# Reading a charged, greasy patch on thiol peroxidase, one variant at a time

One arginine stands out on this face of thiol peroxidase, a bacterial enzyme that breaks down peroxides. It lies between acidic neighbors and a greasy methionine, so a binder has to satisfy charge and oil side by side. The binder here is an antibody Fv, a heavy-chain and a light-chain variable domain. Every structure and outcome below is computed, and none has been measured in a laboratory.

Target, thiol peroxidase: MTVTFQNNPVSISGSFPKVGDRLPSFTLCGADLNDLSNEDFKGKKIVMSIFPSIDTPVCSKSVKVLQNALMTRNDTVLLCVSADLPFAMSRFCTEHAVANVTNASFFREPAFTERFGVNLNEGALRGLAARAVIVADEFGVITHSELVNEITNEPDYDRILMSL

Starting antibody: VH: EVQLQQSGAELVKPGSSVKISCKTSGDSFTKAVINWVKQSHGKSLEWIGNIFAKDDYTRYNQKFKGKATLTVDKSSSTAYIQLNSLTSEDSAVYYCARRADVTKESSTMAIAYWGQGTTLTVSS VL: DIVMTQSPASLSASVGDTVTITCRASEFVSNFLTWYQQKQGGSPQLLVYAASNLADAVPSRFSGSGSGTQFSLKINRLQPEDFGTYYCQHSLYPPKAFGGGTKLEIK

A model of the two together, with the target as the first chain:
Amino acid sequence: MTVTFQNNPVSISGSFPKVGDRLPSFTLCGADLNDLSNEDFKGKKIVMSIFPSIDTPVCSKSVKVLQNALMTRNDTVLLCVSADLPFAMSRFCTEHAVANVTNASFFREPAFTERFGVNLNEGALRGLAARAVIVADEFGVITHSELVNEITNEPDYDRILMSL
Amino acid sequence: EVQLQQSGAELVKPGSSVKISCKTSGDSFTKAVINWVKQSHGKSLEWIGNIFAKDDYTRYNQKFKGKATLTVDKSSSTAYIQLNSLTSEDSAVYYCARRADVTKESSTMAIAYWGQGTTLTVSS
Amino acid sequence: DIVMTQSPASLSASVGDTVTITCRASEFVSNFLTWYQQKQGGSPQLLVYAASNLADAVPSRFSGSGSGTQFSLKINRLQPEDFGTYYCQHSLYPPKAFGGGTKLEIK
Repeated sequence: MTVTFQNNPVSISGSFPKVGDRLPSFTLCGADLNDLSNEDFKGKKIVMSIFPSIDTPVCSKSVKVLQNALMTRNDTVLLCVSADLPFAMSRFCTEHAVANVTNASFFREPAFTERFGVNLNEGALRGLAARAVIVADEFGVITHSELVNEITNEPDYDRILMSL
Repeated sequence: EVQLQQSGAELVKPGSSVKISCKTSGDSFTKAVINWVKQSHGKSLEWIGNIFAKDDYTRYNQKFKGKATLTVDKSSSTAYIQLNSLTSEDSAVYYCARRADVTKESSTMAIAYWGQGTTLTVSS
Repeated sequence: DIVMTQSPASLSASVGDTVTITCRASEFVSNFLTWYQQKQGGSPQLLVYAASNLADAVPSRFSGSGSGTQFSLKINRLQPEDFGTYYCQHSLYPPKAFGGGTKLEIK
């Protein structure tokens, strides 16, 4: 399976979840260096934003757009997932006044990208995650599932917000 | 350049149905999100709903549920609105309008391109 | 549902004037606010998106501002082609309601 980076094919592995599936189990590193899992968000809707790195312009824009759209919802968690070390994700949030997100890293859980079907297999971006957004309801059932074909493109914010 | 061409004016009797078409060109239809908007004479714009051409996902303004049905035909790059059980209150100009594509760095969820409008007159 | 309240409903002004049109949302819409211009006999056209960004080819005498629930459109040095009706719309959650419009007429 392939996505593109600047219109060039990039191989991707794993099985990307579909609407109607249950959100796959995960273990990720939180900002305090403790593990985060599905249990930490039980009873909440989850907007899981997966991206190559917080340090790219598209990633930083999409985190700010989603945070701003979701900031008055107390039933929804914005979970931002990348290979970045938690220190880099925390620095970004401080520098950009982003406060209403939960940062999570797979830097010590590389199997995450395969399990979620976002693993970039080859090239300069290998080991990073593709760009994706998964929304799960309060029961852990996926209501939006978007694998962005061109990694430098933004996700469809309209569709994300309509699924909540 | 993205263009939306709507079908012509309609004069119909109360109780009937009408289907208005909106043919798009100049960009990929599979990425299109088509909004429909009503403008009554002397009144503001009303958002009717939208449809995602990729998978027919639709959302309606509750006010228009049962009145309007949105569909697409991918093979002809055409969106449709069907209006049922017409009354004089349905007389208006109806616009199709395409949202800005998410491939632009400045995606905004805003409507960027409008059709020319279709005048519907419901008269006995 | 989020209601958009636009004021004034009509406005008379002369070429060269500066005018301000306001739009208020009944609930928080962040910066997901769009302004459209509709000239007589025409379709609405995108003017400002994300509260403050000018659409392509829109003159810099137009400016949008605001966030949250309060928004403004300012037009400096009105030109003859600026007369028409202006609408705001939020795009956060359905229904994506429009304001009532502001008709800008030549004095």

Residues are numbered sequentially along each chain, not by an antibody scheme. The arginine is the target's Arg159. In the starting model, heavy-chain Asp55 forms a salt bridge with it, while heavy-chain Phe52 and Tyr57 lie against it and the target's Met162. Heavy-chain Arg99 pairs with the target's Asp156 and Asp158, and light-chain Lys96 also pairs with Asp158. Further along, light-chain Phe28 and Phe32 cover a helix bearing the target's Val65, Ala69 and Met71.

Each variant is compared with the parent, the best design so far. Its changes carry forward only if it beats that parent.

## Heavy-chain F52Y and R99N, light-chain L92A

This variant comes out far behind in the prediction, and the parent stays. The model settles on no reliable pose, so the new contacts can't be read. In the parent, Arg99 holds the target's Asp156 and Asp158, and light-chain Leu92 rests on the target's Ala69. Losing the positive charge at 99 may contribute, but the three changes can't be separated.

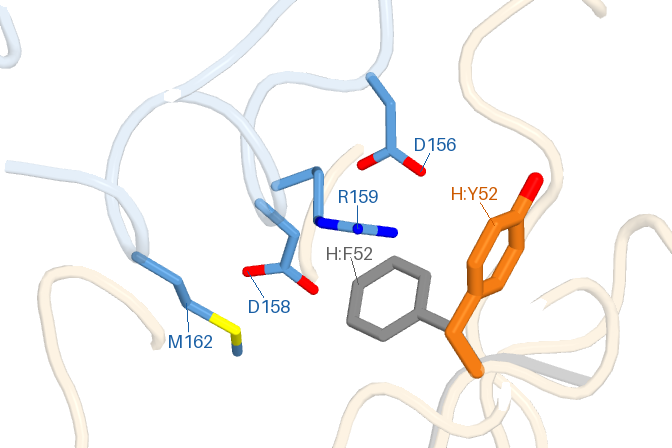
Heavy-chain F52Y near the target's Asp156, Asp158, Arg159 and Met162, with the old side chain gray, the new one orange and the target's residues blue. Only one of the repeated predictions is pictured each time, with dashes for its possible hydrogen bonds; the text follows the consensus of the predictions, so the two can differ.

## Heavy-chain Y57L, V102R and M109H

The calculation strongly disfavors this trio, so the parent is kept. Again there is no dependable pose. An arginine at 102 might seem suited to the target's nearby Asp156, where Val102 sits. But Tyr57 also gives up its ring beside Arg159 and Met162, and Met109 gives up a greasy side chain that touches the target's Tyr157, Asp158 and Leu161. That combined loss is a plausible cause, though not an isolated one.

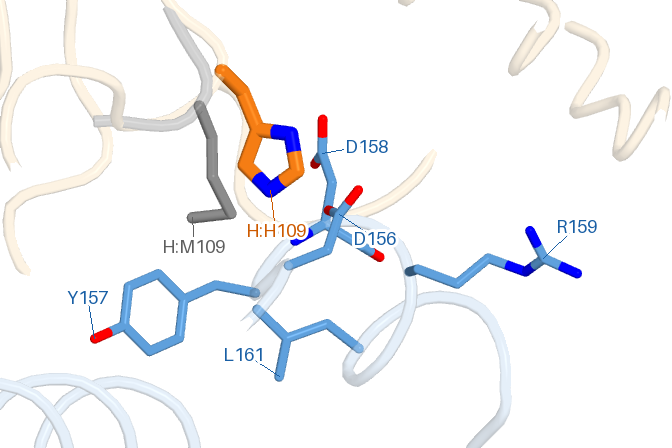
Heavy-chain M109H near the target's Tyr157, Asp158 and Leu161.

## Heavy-chain F52Y and S107V, light-chain K96R

Here the modelled interface improves, and all three changes enter the parent. Tyr52 keeps Phe52's contacts with the target's Arg159 and Met162. Light-chain Arg96 keeps the lysine's salt bridge with Asp158 and adds a side-chain hydrogen bond to that residue's backbone. Val107, like Ser107, makes only glancing contact. Arginine's extra hydrogen-bonding capacity probably helps, but no single change can claim the gain.

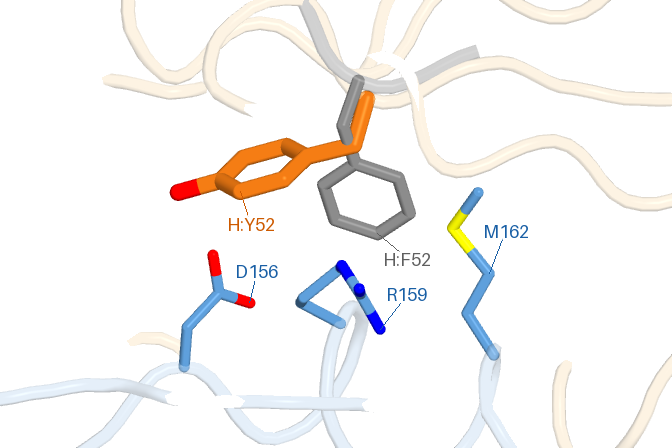
Heavy-chain F52Y near the target's Asp156, Arg159 and Met162.

## Heavy-chain R99N and E105Y, light-chain R96Y

Predicted binding is much weaker, and the parent stands. Asn99 merely grazes the target's Asp158, and light-chain Tyr96 has only light contact with Leu161 and Met162. Tyr105 removes a glutamate that sat near the target's like-charged Glu154, yet it finds no lasting contact of its own. The binder also shifts in the model. The likeliest reason is the loss of two positive charges facing the target's acids.

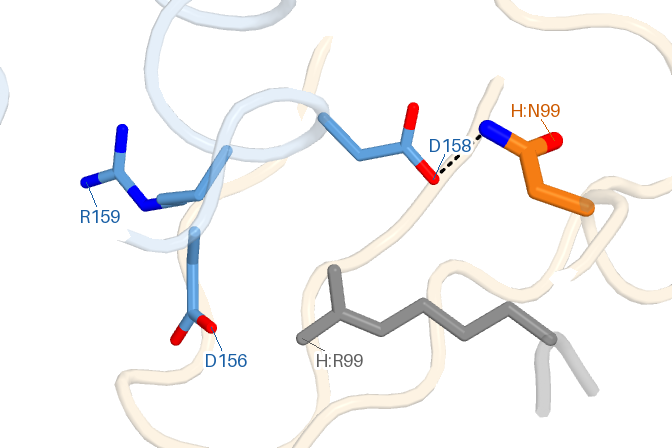
Heavy-chain R99N near the target's Asp156, Asp158 and Arg159.

## Heavy-chain R99N, light-chain S30N

This pair falls behind in the prediction, though less severely, and is not carried forward. Asn99 again loses the salt bridges to the target's Asp156 and Asp158. Light-chain Asn30 trades a light touch on Asn68 for one on Thr72. As the pose moves, heavy-chain Tyr52 gains a hydrogen bond to Asp156, but light-chain Phe28 leaves Met71 and Leu92 leaves Ala69. An uncharged asparagine probably can't replace arginine between two aspartates.

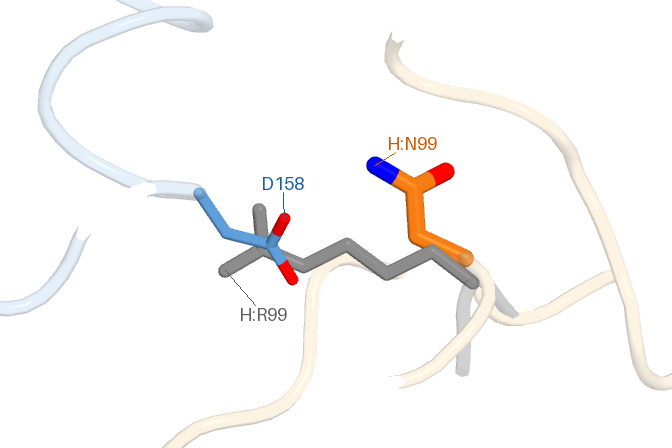
Heavy-chain R99N near the target's Asp158.

## Heavy-chain N50P and R59Y

Together these changes are expected to enhance affinity, and both join the parent. Pro50 stays against the target's Met162, as Asn50 did. Arg59 gives up side-chain hydrogen bonds to the backbone of Met162 and Leu164, while Tyr59 still covers Met162. Nearby, Tyr52 gains a hydrogen bond to Asp156, although Tyr57 loses several contacts. Tyrosine's ring may suit greasy Met162 better than a charged side chain, but the pair was not split.

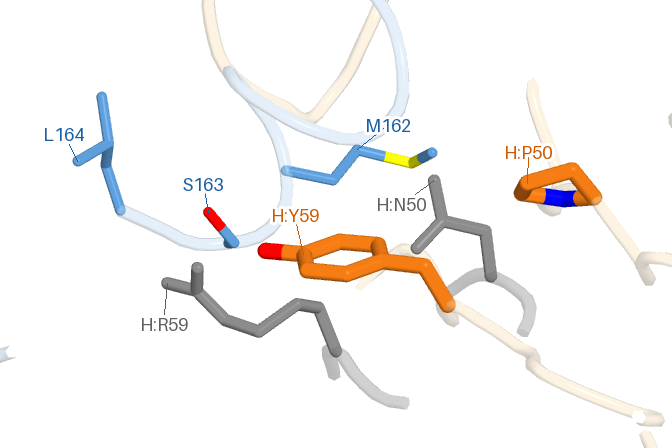
Heavy-chain N50P and R59Y near the target's Met162, Ser163 and Leu164.

## Heavy-chain Y57D and K104R, light-chain R96N

The modelled interface deteriorates sharply, leaving the parent unchanged. No trustworthy pose emerges. Asp57 might be expected to attract the target's Arg159, which Tyr57 touches, and Arg104 keeps the positive charge of a lysine that rests on Thr152. Light-chain Asn96, however, has no charge to pair with Asp158, which may be part of the problem.

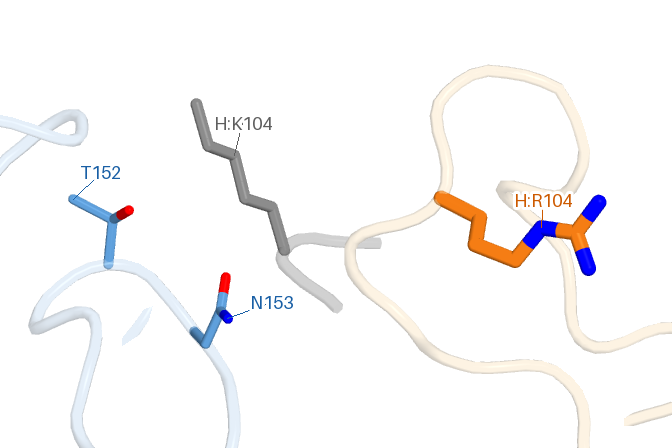
Heavy-chain K104R near the target's Thr152 and Asn153.

## Heavy-chain Y57L and S106T, light-chain F32N

The combination is expected to reduce affinity greatly, so none of it is kept. Leu57 still touches the target's Arg159, but light-chain Asn32 abandons Val65 and Ala69, which Phe32 had covered. Thr106 loses Ser106's faint contacts, and Tyr52 loses its hold on Asp156 as the pose shifts. A polar asparagine is probably a poor match for the greasy surface at Val65 and Ala69.

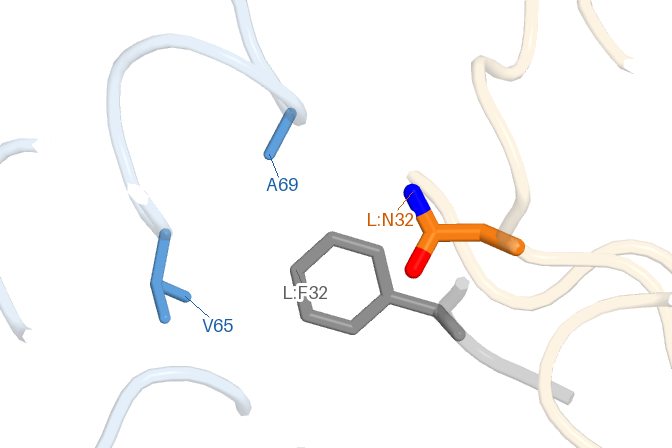
Light-chain F32N near the target's Val65 and Ala69.

## Heavy-chain R99G, light-chain F28N and F32P

The calculation puts this variant far below the parent, which remains in place. Gly99 has no side chain to reach the target's Asp156 and Asp158. Light-chain Pro32 no longer meets Val65 or Ala69, while Asn28 keeps Met71 but loses Thr72. Charge and aromatic surface disappear together, a likely but undivided cause.

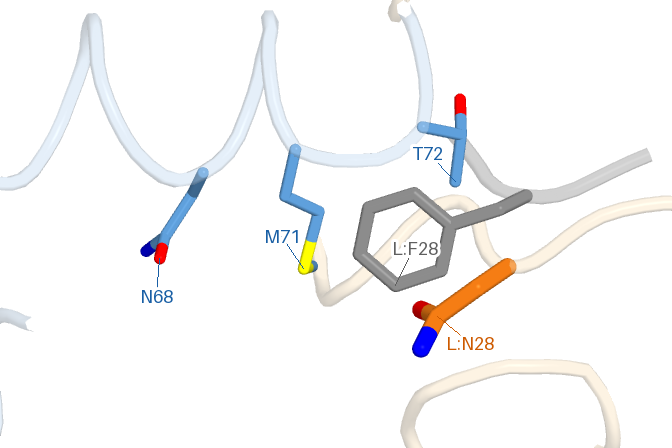
Light-chain F28N near the target's Asn68, Met71 and Thr72.

## Heavy-chain Y52L and Y57W, light-chain S91L

Predicted binding is weaker, and the parent is retained. Trp57 keeps the target's Arg159 and adds Met162, while light-chain Leu91 still only brushes Leu161. Leu52, by contrast, loses Tyr52's hydrogen bond to Asp156 and most of its other contact. Leucine can't form that side-chain hydrogen bond, which may outweigh the tryptophan's extra reach.

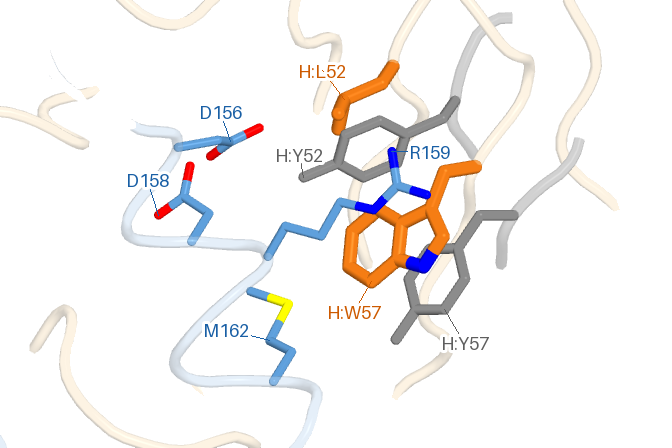
Heavy-chain Y52L and Y57W near the target's Asp156, Asp158, Arg159 and Met162.

## Heavy-chain K104H, light-chain S30L and P94F

This set is heavily disfavored by the calculation and goes no further. Yet light-chain Leu30 adds the target's Met71 to its contact with Asn68, and Phe94 adds Leu161 to Met162. His104 spreads into several faint contacts in place of Lys104's firmer one on Thr152. Some neighboring contacts vanish, including light-chain Phe32 on Ala69. The contacts don't explain so large a drop; crowding by the bulkier light-chain residues is only a possibility.

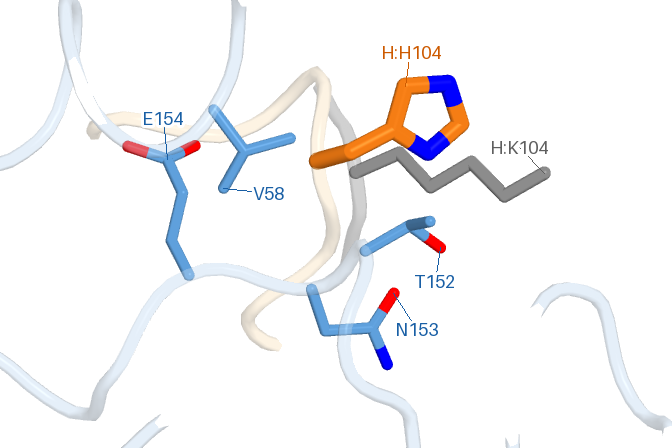
Heavy-chain K104H near the target's Val58, Thr152, Asn153 and Glu154.

## Heavy-chain M109F, light-chain Y93S and R96H

The variant lands far behind in the prediction, and the parent holds. The model gives no pose worth interpreting. In the parent, light-chain Tyr93 bonds through its side chain to the backbone of the target's Ala69 and covers Arg73 and Leu161. Serine is much smaller and has no ring, so lost coverage is a reasonable suspect, alongside the disruption at Arg96 and Met109.

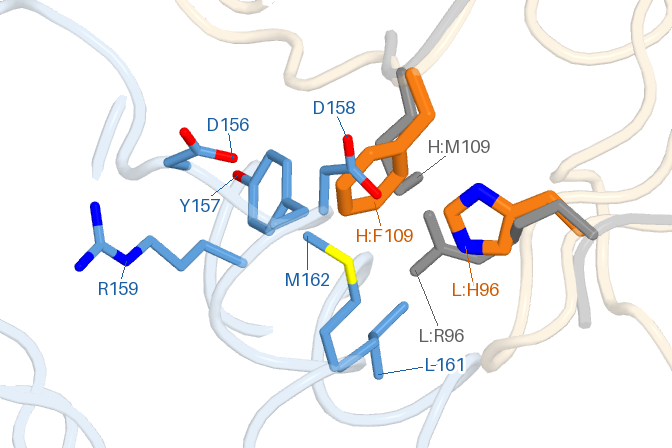
Heavy-chain M109F and light-chain R96H near the target's Asp156, Tyr157, Asp158, Arg159, Leu161 and Met162.

## Heavy-chain Y52D and S106D

These two acids leave the modelled interface worse, and the parent doesn't change. Each finds a partner: Asp52 forms a salt bridge with the target's Arg159, and Asp106 with Lys61. But Asp52 also sits close to the target's Asp156, where Tyr52 had made a hydrogen bond. Repulsion between those like charges may cancel what the new salt bridges offer.

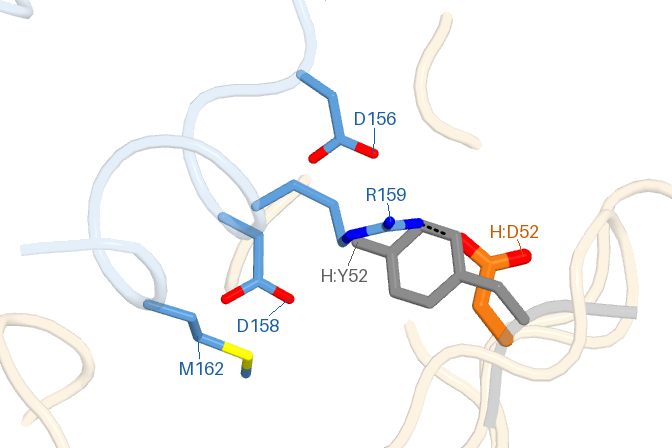
Heavy-chain Y52D near the target's Asp156, Asp158, Arg159 and Met162.

## Heavy-chain Y52F and Y57K, light-chain S30D

Affinity is expected to drop, and these changes are set aside. Phe52 still touches the target's Arg159 but loses Asp156 and Met162. Lys57 stays against Arg159 despite the like charge, and light-chain Asp30 stays on Asn68. Tyr59 even gains a hydrogen bond to Arg159. Phenylalanine lacks the hydroxyl that lets tyrosine bond to Asp156, one likely reason among three changes.

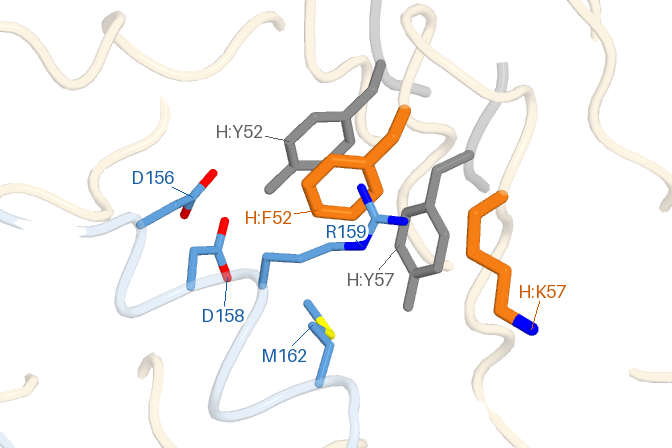
Heavy-chain Y52F and Y57K near the target's Asp156, Asp158, Arg159 and Met162.

## Heavy-chain A53P, V102T and A110P

Predicted binding is stronger, and the parent takes on all three changes. None of the new residues keeps a steady contact with the target, and Thr102 gives up Val102's contacts with Glu154 and Asp156. Elsewhere, Ser106 gains a hydrogen bond to Glu154, and Thr108 meets Tyr157 and Asp158, while Met109 loses side-chain packing there. Any benefit may therefore be indirect, through the shape of the loops; the contacts don't settle it.

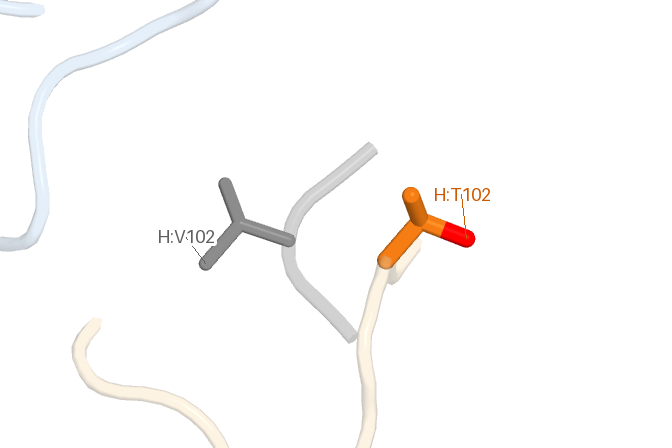
Heavy-chain V102T, with no target residue close enough to be drawn.

## Heavy-chain Y52F and D55I

This pair comes out far behind, so the parent is unchanged. No convincing pose is found. The parent's Asp55 forms a salt bridge with the target's Arg159, and its Tyr52 bonds to Asp156. Isoleucine has no charge to offer Arg159, which probably matters, although the change at 52 is tangled up with it.

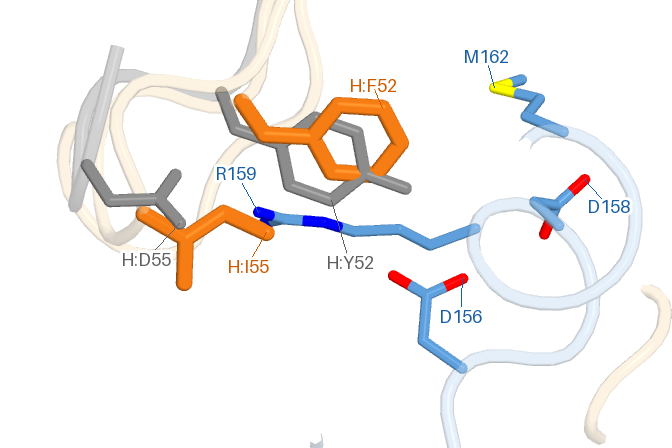
Heavy-chain Y52F and D55I near the target's Asp156, Asp158, Arg159 and Met162.

## The best design

The overall best is the parent that took on A53P, V102T and A110P. It also carries heavy-chain N50P, F52Y, R59Y and S107V, and light-chain K96R. The calculation favors it over the starting antibody by a wide margin.

Best antibody: VH: EVQLQQSGAELVKPGSSVKISCKTSGDSFTKAVINWVKQSHGKSLEWIGPIYPKDDYTYYNQKFKGKATLTVDKSSSTAYIQLNSLTSEDSAVYYCARRADTTKESVTMPIAYWGQGTTLTVSS VL: DIVMTQSPASLSASVGDTVTITCRASEFVSNFLTWYQQKQGGSPQLLVYAASNLADAVPSRFSGSGSGTQFSLKINRLQPEDFGTYYCQHSLYPPRAFGGGTKLEIK

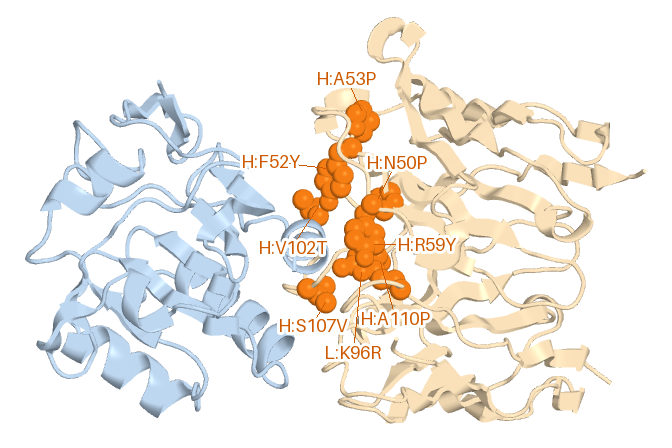
The whole complex, with the target pale blue, the binder pale orange and the side chains that differ from the start shown as orange spheres.

## What this target wants from a binder

The predictions favor positive charge facing the target's Asp156 and Asp158. Heavy-chain Arg99 and light-chain Arg96 supply it, and every variant that made either residue neutral fell behind, always alongside other changes.

Around Arg159, they favor an acid at heavy-chain 55 and a tyrosine at 52 that can also bond to Asp156. Leucine, aspartate and phenylalanine in place of Tyr52 all came in losing sets. So did every replacement of Tyr57, even tryptophan, which gained contact. Tyr59 and Pro50 cover Met162 in the best model, though they arrived together.

On the light chain, the helix with Val65, Ala69 and Met71 appears to want aromatic residues at 28 and 32, with Leu92 and Tyr93 covering Ala69 beside them. These positions were never tested alone, so their individual weight remains uncertain.

What to avoid, on this evidence, is neutralizing the arginines, placing an acid beside Asp156, or putting a small or polar residue where an aromatic one covers the helix. Extra contacts alone are a poor guide: some variants gained them and still lost ground, while the last improvement came from changes that barely meet the target.